Designing a minibinder for the ladderlectin-like protein of Cheilinus undulatus

Target sequence: MSGLQVIAALCLASGLWVGNRHCTTVGGNLPSVHTKEEYEFLRNTVHQLTGQHAMAWLGGYDAAKEGVWLWSDGSHFDFKHWAKGEPNNYGGIENCMHMNLKGQDFVNDIPCHMKMAFFCERHH

Starting binder: MEREIRELFIFDEPVDPRARELLRRLRDYRRELRGRGVFELVVRLFREDGDRLFAVTIRKRDPDGELRELTFYIFLAQ

All structures and binding effects described here are computed predictions, not measurements.

1. How do the binder replacements R25E, Y29A, E32D and D51N affect recognition of the target? Prediction: recognition suffers. In the first helix, A29 loses the tyrosine's contacts with target T45 and L49, E25 lets go of Q48 and L49, and D32 loses the hydrogen bond to N44. In strand 3, the salt bridge to target K115 becomes a hydrogen bond. Uncovering L49 probably hurts, but no replacement can be blamed alone.

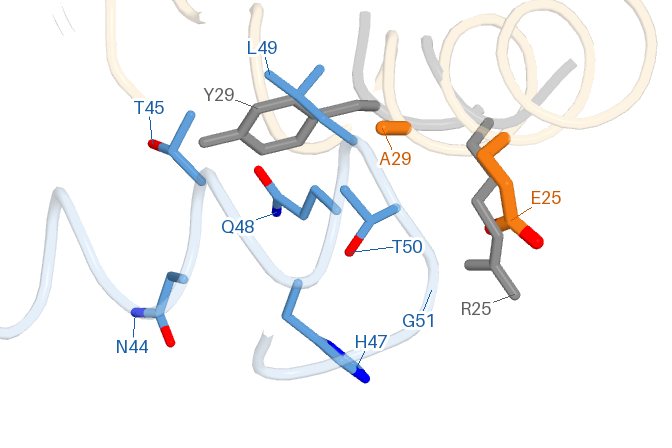
R25E and Y29A near target T45, Q48 and L49, with old side chains gray, new ones orange and target residues blue. Here and below, any dashes link polar atoms that lie close in one sampled model; some don't hold up in repeat predictions, and the text doesn't count them.

2. Is R68Y an improvement on the starting design? Prediction: yes, and it becomes the current lead. In strand 4, the arginine hydrogen-bonded to target H123 and lay against it. The tyrosine still rests on H123, but also covers target E121 and hydrogen-bonds to it. A flat ring with a polar tip seems to suit this stretch of target strand.

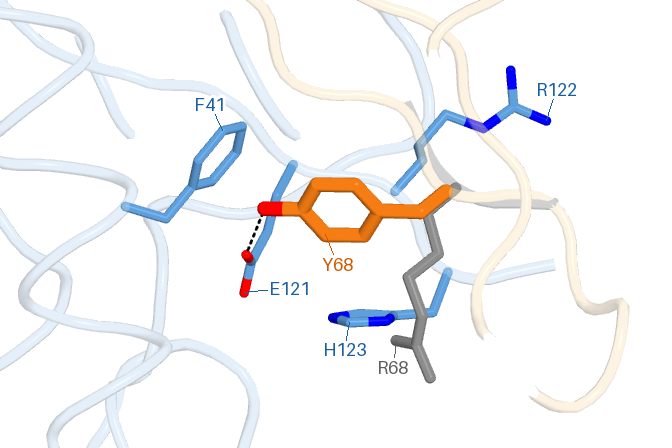
R68Y beside target E121, R122 and H123.

3. Does D64S weaken the interaction? Prediction: no, it is essentially unaffected. Neither side chain at this loop position makes lasting contact with the target, so the current lead stands.

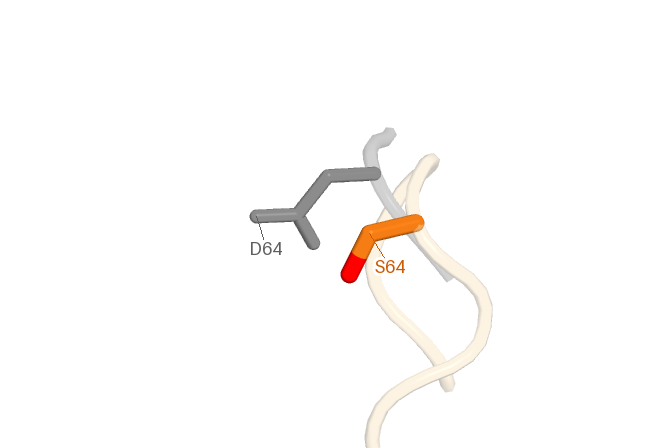
D64S, with no target residue near enough to draw.

4. Do E4P, Y29F, E48D and F75Y undermine what the current lead does well? Prediction: no, they build on it, and all are carried forward. In strand 2, E48 only grazed target H22, whereas D48 forms a salt bridge with target R21. F29 gives up the hydrogen bond to target T45 but still covers T45, Q48 and L49, suggesting that the ring matters more than the hydroxyl. Y75 keeps the phenylalanine's contacts with target K115, M116 and F118, and loop position 4 stays off the interface. The salt bridge is a plausible source of the gain, though no mutant isolates it.

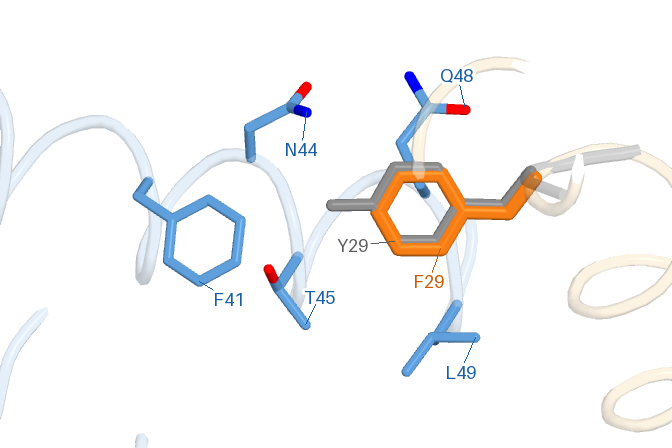
Y29F beside target T45, Q48 and L49.

5. What do D51S, E66D, L67Y and Y75W do to binding strength? Prediction: it falls sharply. S51 loses the salt bridge to target K115, while the bulkier W75 leaves K115 and F118 and only brushes M116. D66 loses a faint contact with target H124, which Y67 holds much as leucine did. The combined losses around K115 are the likeliest cause.

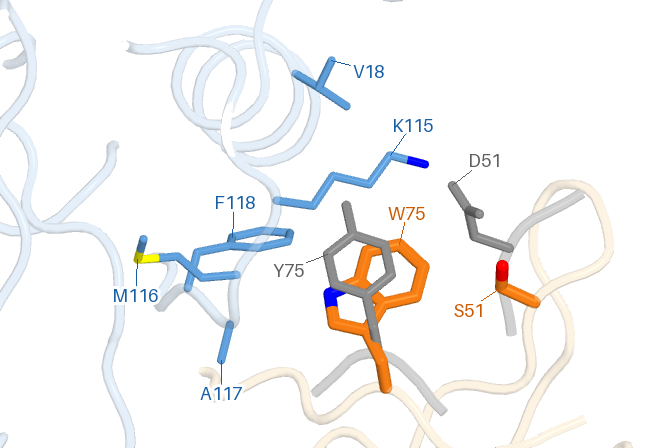
Y75W and D51S near target K115, M116 and F118.

6. Should we expect D49E to leave binding intact, or change it? Prediction: binding stays intact, and the current lead is unchanged. The loop aspartate had no steady partner, and the longer glutamate reaches target R21 to form a salt bridge. Binder D48 already pairs with R21 in the current lead, so another acid may add little.

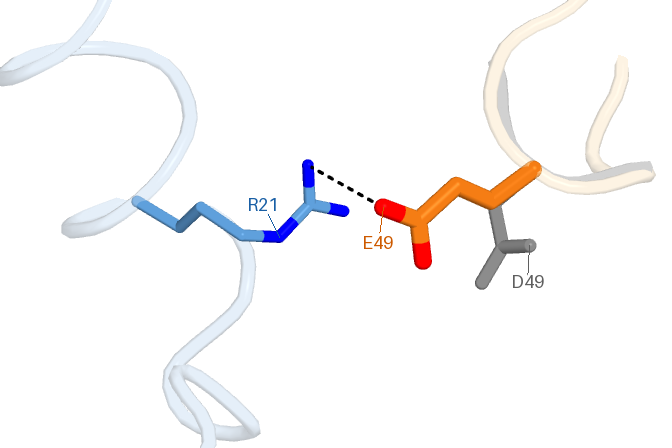
D49E beside target R21.

7. How well does a mutant with R25W, E32P, L70A and F72S recognise the target? Prediction: recognition suffers badly, and no reliable complex emerges. In strand 4, L70 lay against target F41, L42 and F119, and F72 against V46, L49, T50 and A117 to F119. Alanine and serine are probably too small for this largely hydrophobic surface. Proline may also distort the helix, and W25 replaces an arginine that covered target L49 to G51, so the causes cannot be separated.

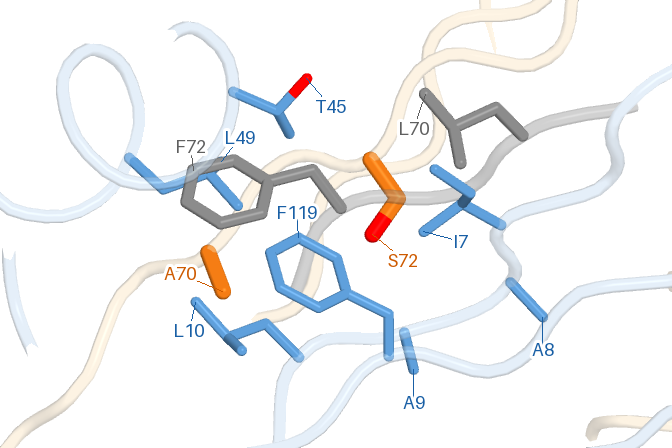
F72S and L70A with target residues including T45, L49 and F119.

8. Does T71E improve on the current lead? Prediction: no, it is roughly equal and is not kept. Both residues hydrogen-bond to target C120 backbone to backbone, as paired strands do, which may explain why the side chain matters little. Elsewhere, binder D51 settles against target K115, while binder R59 nears the similarly charged target R122.

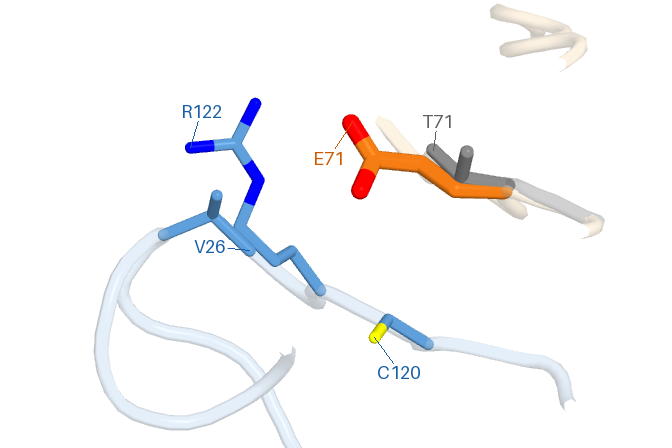
T71E near target V26, C120 and R122.

9. Do R36F, Y68D, T71V and F72V weaken the interaction? Prediction: yes, greatly. F36 still rests on target F41, and V71 keeps the backbone bond to C120. But D68 loses target E121, an acid likely to repel it, and V72 retains only L49 and F119 from the phenylalanine's broad footprint. Losing these rings probably matters most, in unknown shares.

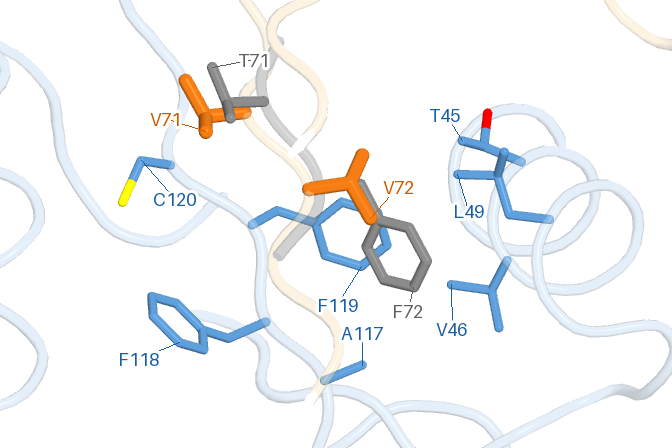
F72V and T71V near target V46, L49, F119 and C120.

10. Does Y73E undermine the current lead? Prediction: yes, severely, leaving no dependable binding pose. The strand 4 tyrosine lay across target H22, F118 and C120, hydrogen-bonding to H22 and, through its backbone, to F118. Glutamate could in principle make the same backbone bond, so the likely problem is exchanging a broad ring for a charge against a mostly nonpolar patch.

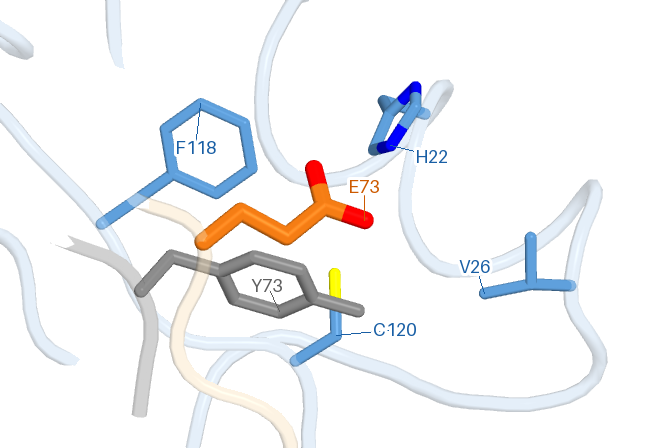
Y73E near target H22, F118 and C120.

11. What is the impact of L22Y on binding strength? Prediction: essentially none, so the current lead stays. The helix leucine skimmed target L49 and T50, and the tyrosine sits more firmly on T50. Meanwhile, target H22 trades its contacts with binder Y73 for ones with D48. This hints that Y73 matters chiefly for covering F118 and C120.

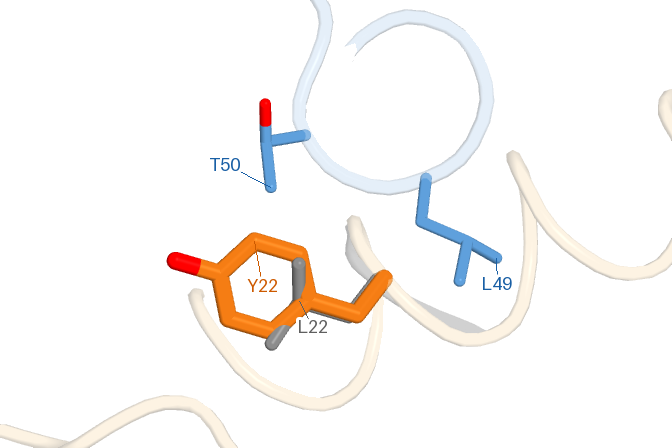
L22Y beside target L49 and T50.

12. Should we expect D64S, now made in the current lead, to change binding? Prediction: no, it leaves binding intact and is again set aside. This loop position still has no steady target partner with either side chain.

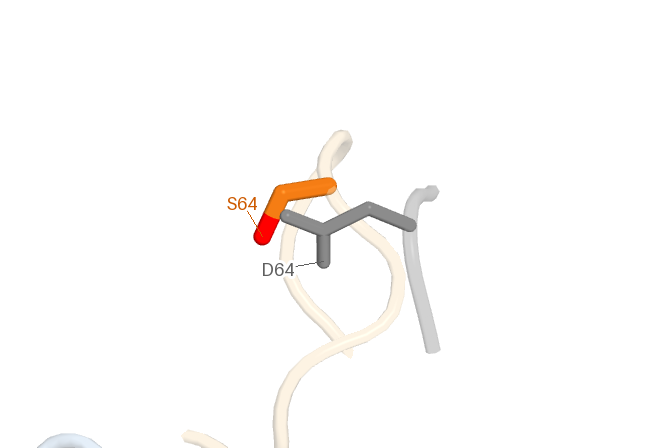
D64S, with no target residue within drawing range.

13. How does E32V affect recognition? Prediction: it looks essentially the same, and the replacement is not kept. The helix glutamate's hydrogen bond to target N44 gives way to valine packing against F41, N44 and Q48, while binder L26 slips off target L49. Gains and losses may cancel, and the hydrogen bond appears dispensable.

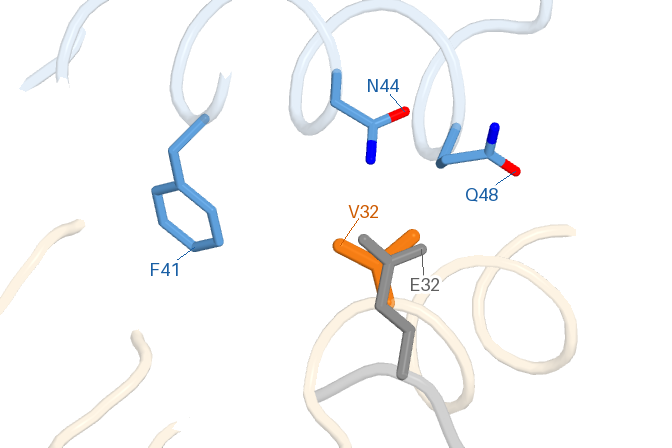
E32V beside target F41, N44 and Q48.

14. Is L8I an improvement on the current lead? Prediction: no, they are about level, and leucine stays. Neither of these similar side chains in strand 1 engages the target. A hydrogen bond appears between binder D48 and target H22, without evident benefit.

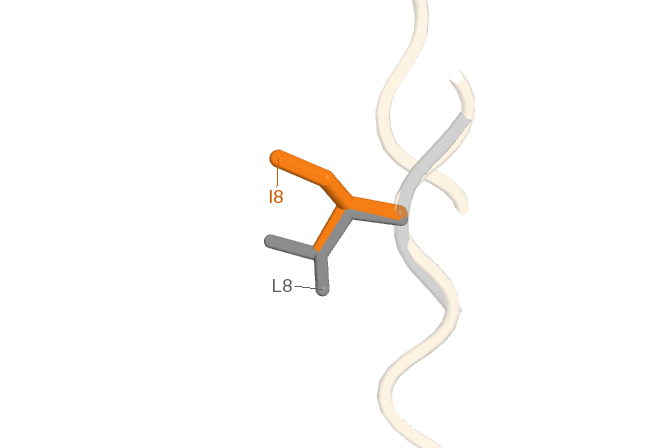
L8I, with no target residue close enough to show.

15. Do L26Q, R36S, D48Y and E66H weaken the interaction? Prediction: yes, they weaken it. In the helix, polar Q26 hardly reaches target L49, and short S36 leaves F41. Y48 rests on target H22 but gives up the salt bridge to R21, while H66 merely brushes H124, as glutamate did. Binder E32 also loses its bond to target N44. Several small losses may be adding up.

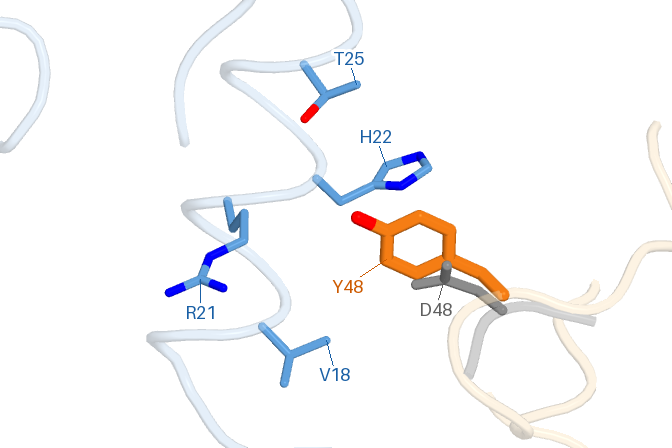
D48Y near target R21 and H22.

16. Does F72W undermine the current lead? Prediction: yes, drastically, and the mutant cannot be placed on the target with confidence. Phenylalanine sat between the target's helix, at V46, L49 and T50, and its residues A117 to F119. Tryptophan is also aromatic but probably too large for that space. Since serine and valine appeared in much poorer mutants too, albeit with other replacements, the site seems to need a close fit.

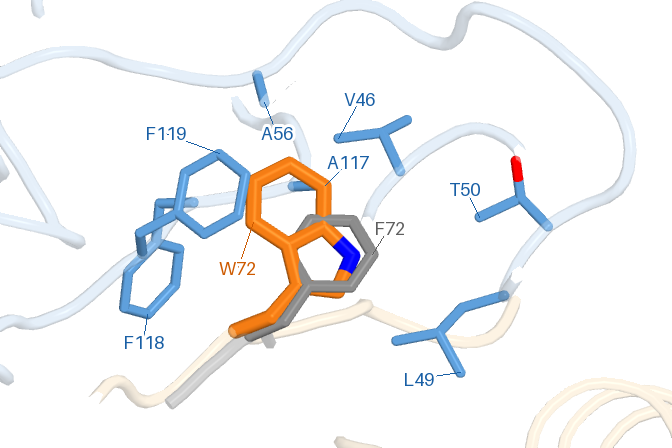
F72W laid onto the earlier design's pose, among target V46, L49, T50 and F119.

17. What is the impact of E32K, F46Y, L67Q and E69A on binding strength? Prediction: it drops steeply, with no trustworthy pose. In the current lead, E69 forms a salt bridge with target R122 and a hydrogen bond to H124, which an alanine side chain cannot do. L67 lies against target H124, F46 in strand 2 against H22, and E32 bonds to N44. A loosened strand 4 is plausible, but the contacts cannot identify the cause.

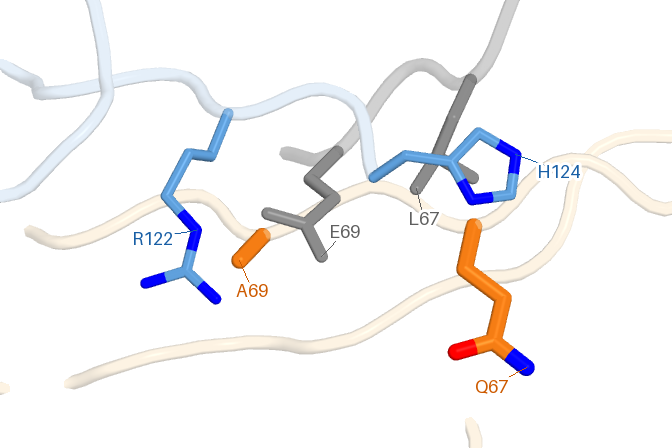
E69A and L67Q beside target R122 and H124.

The best design overall is mutant 4, which carries E4P, Y29F, E48D, R68Y and F75Y and is predicted to bind far better than the starting design.

Final binder: MERPIRELFIFDEPVDPRARELLRRLRDFRRELRGRGVFELVVRLFRDDGDRLFAVTIRKRDPDGELYELTFYIYLAQ

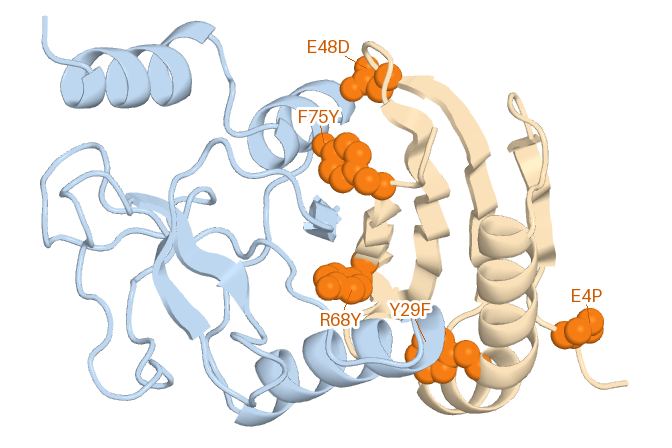
The final complex, with the target pale blue, the binder pale orange and side chains that differ from the start as orange spheres.

What does this target want from a binder? The predictions favor a strand that pairs with target F118 to H124 through the backbones of binder residues 67, 69, 71 and 73. The clearest single-replacement evidence supports phenylalanine at 72, in the hydrophobic space between target helix and strand, tyrosine at 73 over target F118 and C120, and tyrosine at 68 against E121 and H123.

Evidence from combined replacements favors leucine at 70, phenylalanine or tyrosine at 29 and 75, and a helix whose R25, L26 and R36 help cover target L49 and F41. It also favors acids at binder 48, 51 and 69, facing target R21, K115 and R122 respectively.

The predictions argue against tryptophan at 72 and glutamate at 73, and less directly against small side chains at 29, 70 and 72, aspartate at 68 and tryptophan at 75. Binder positions 8, 22, 32, 49, 64 and 71 each tolerate the single replacement tried, but an added contact alone does not guarantee better predicted binding.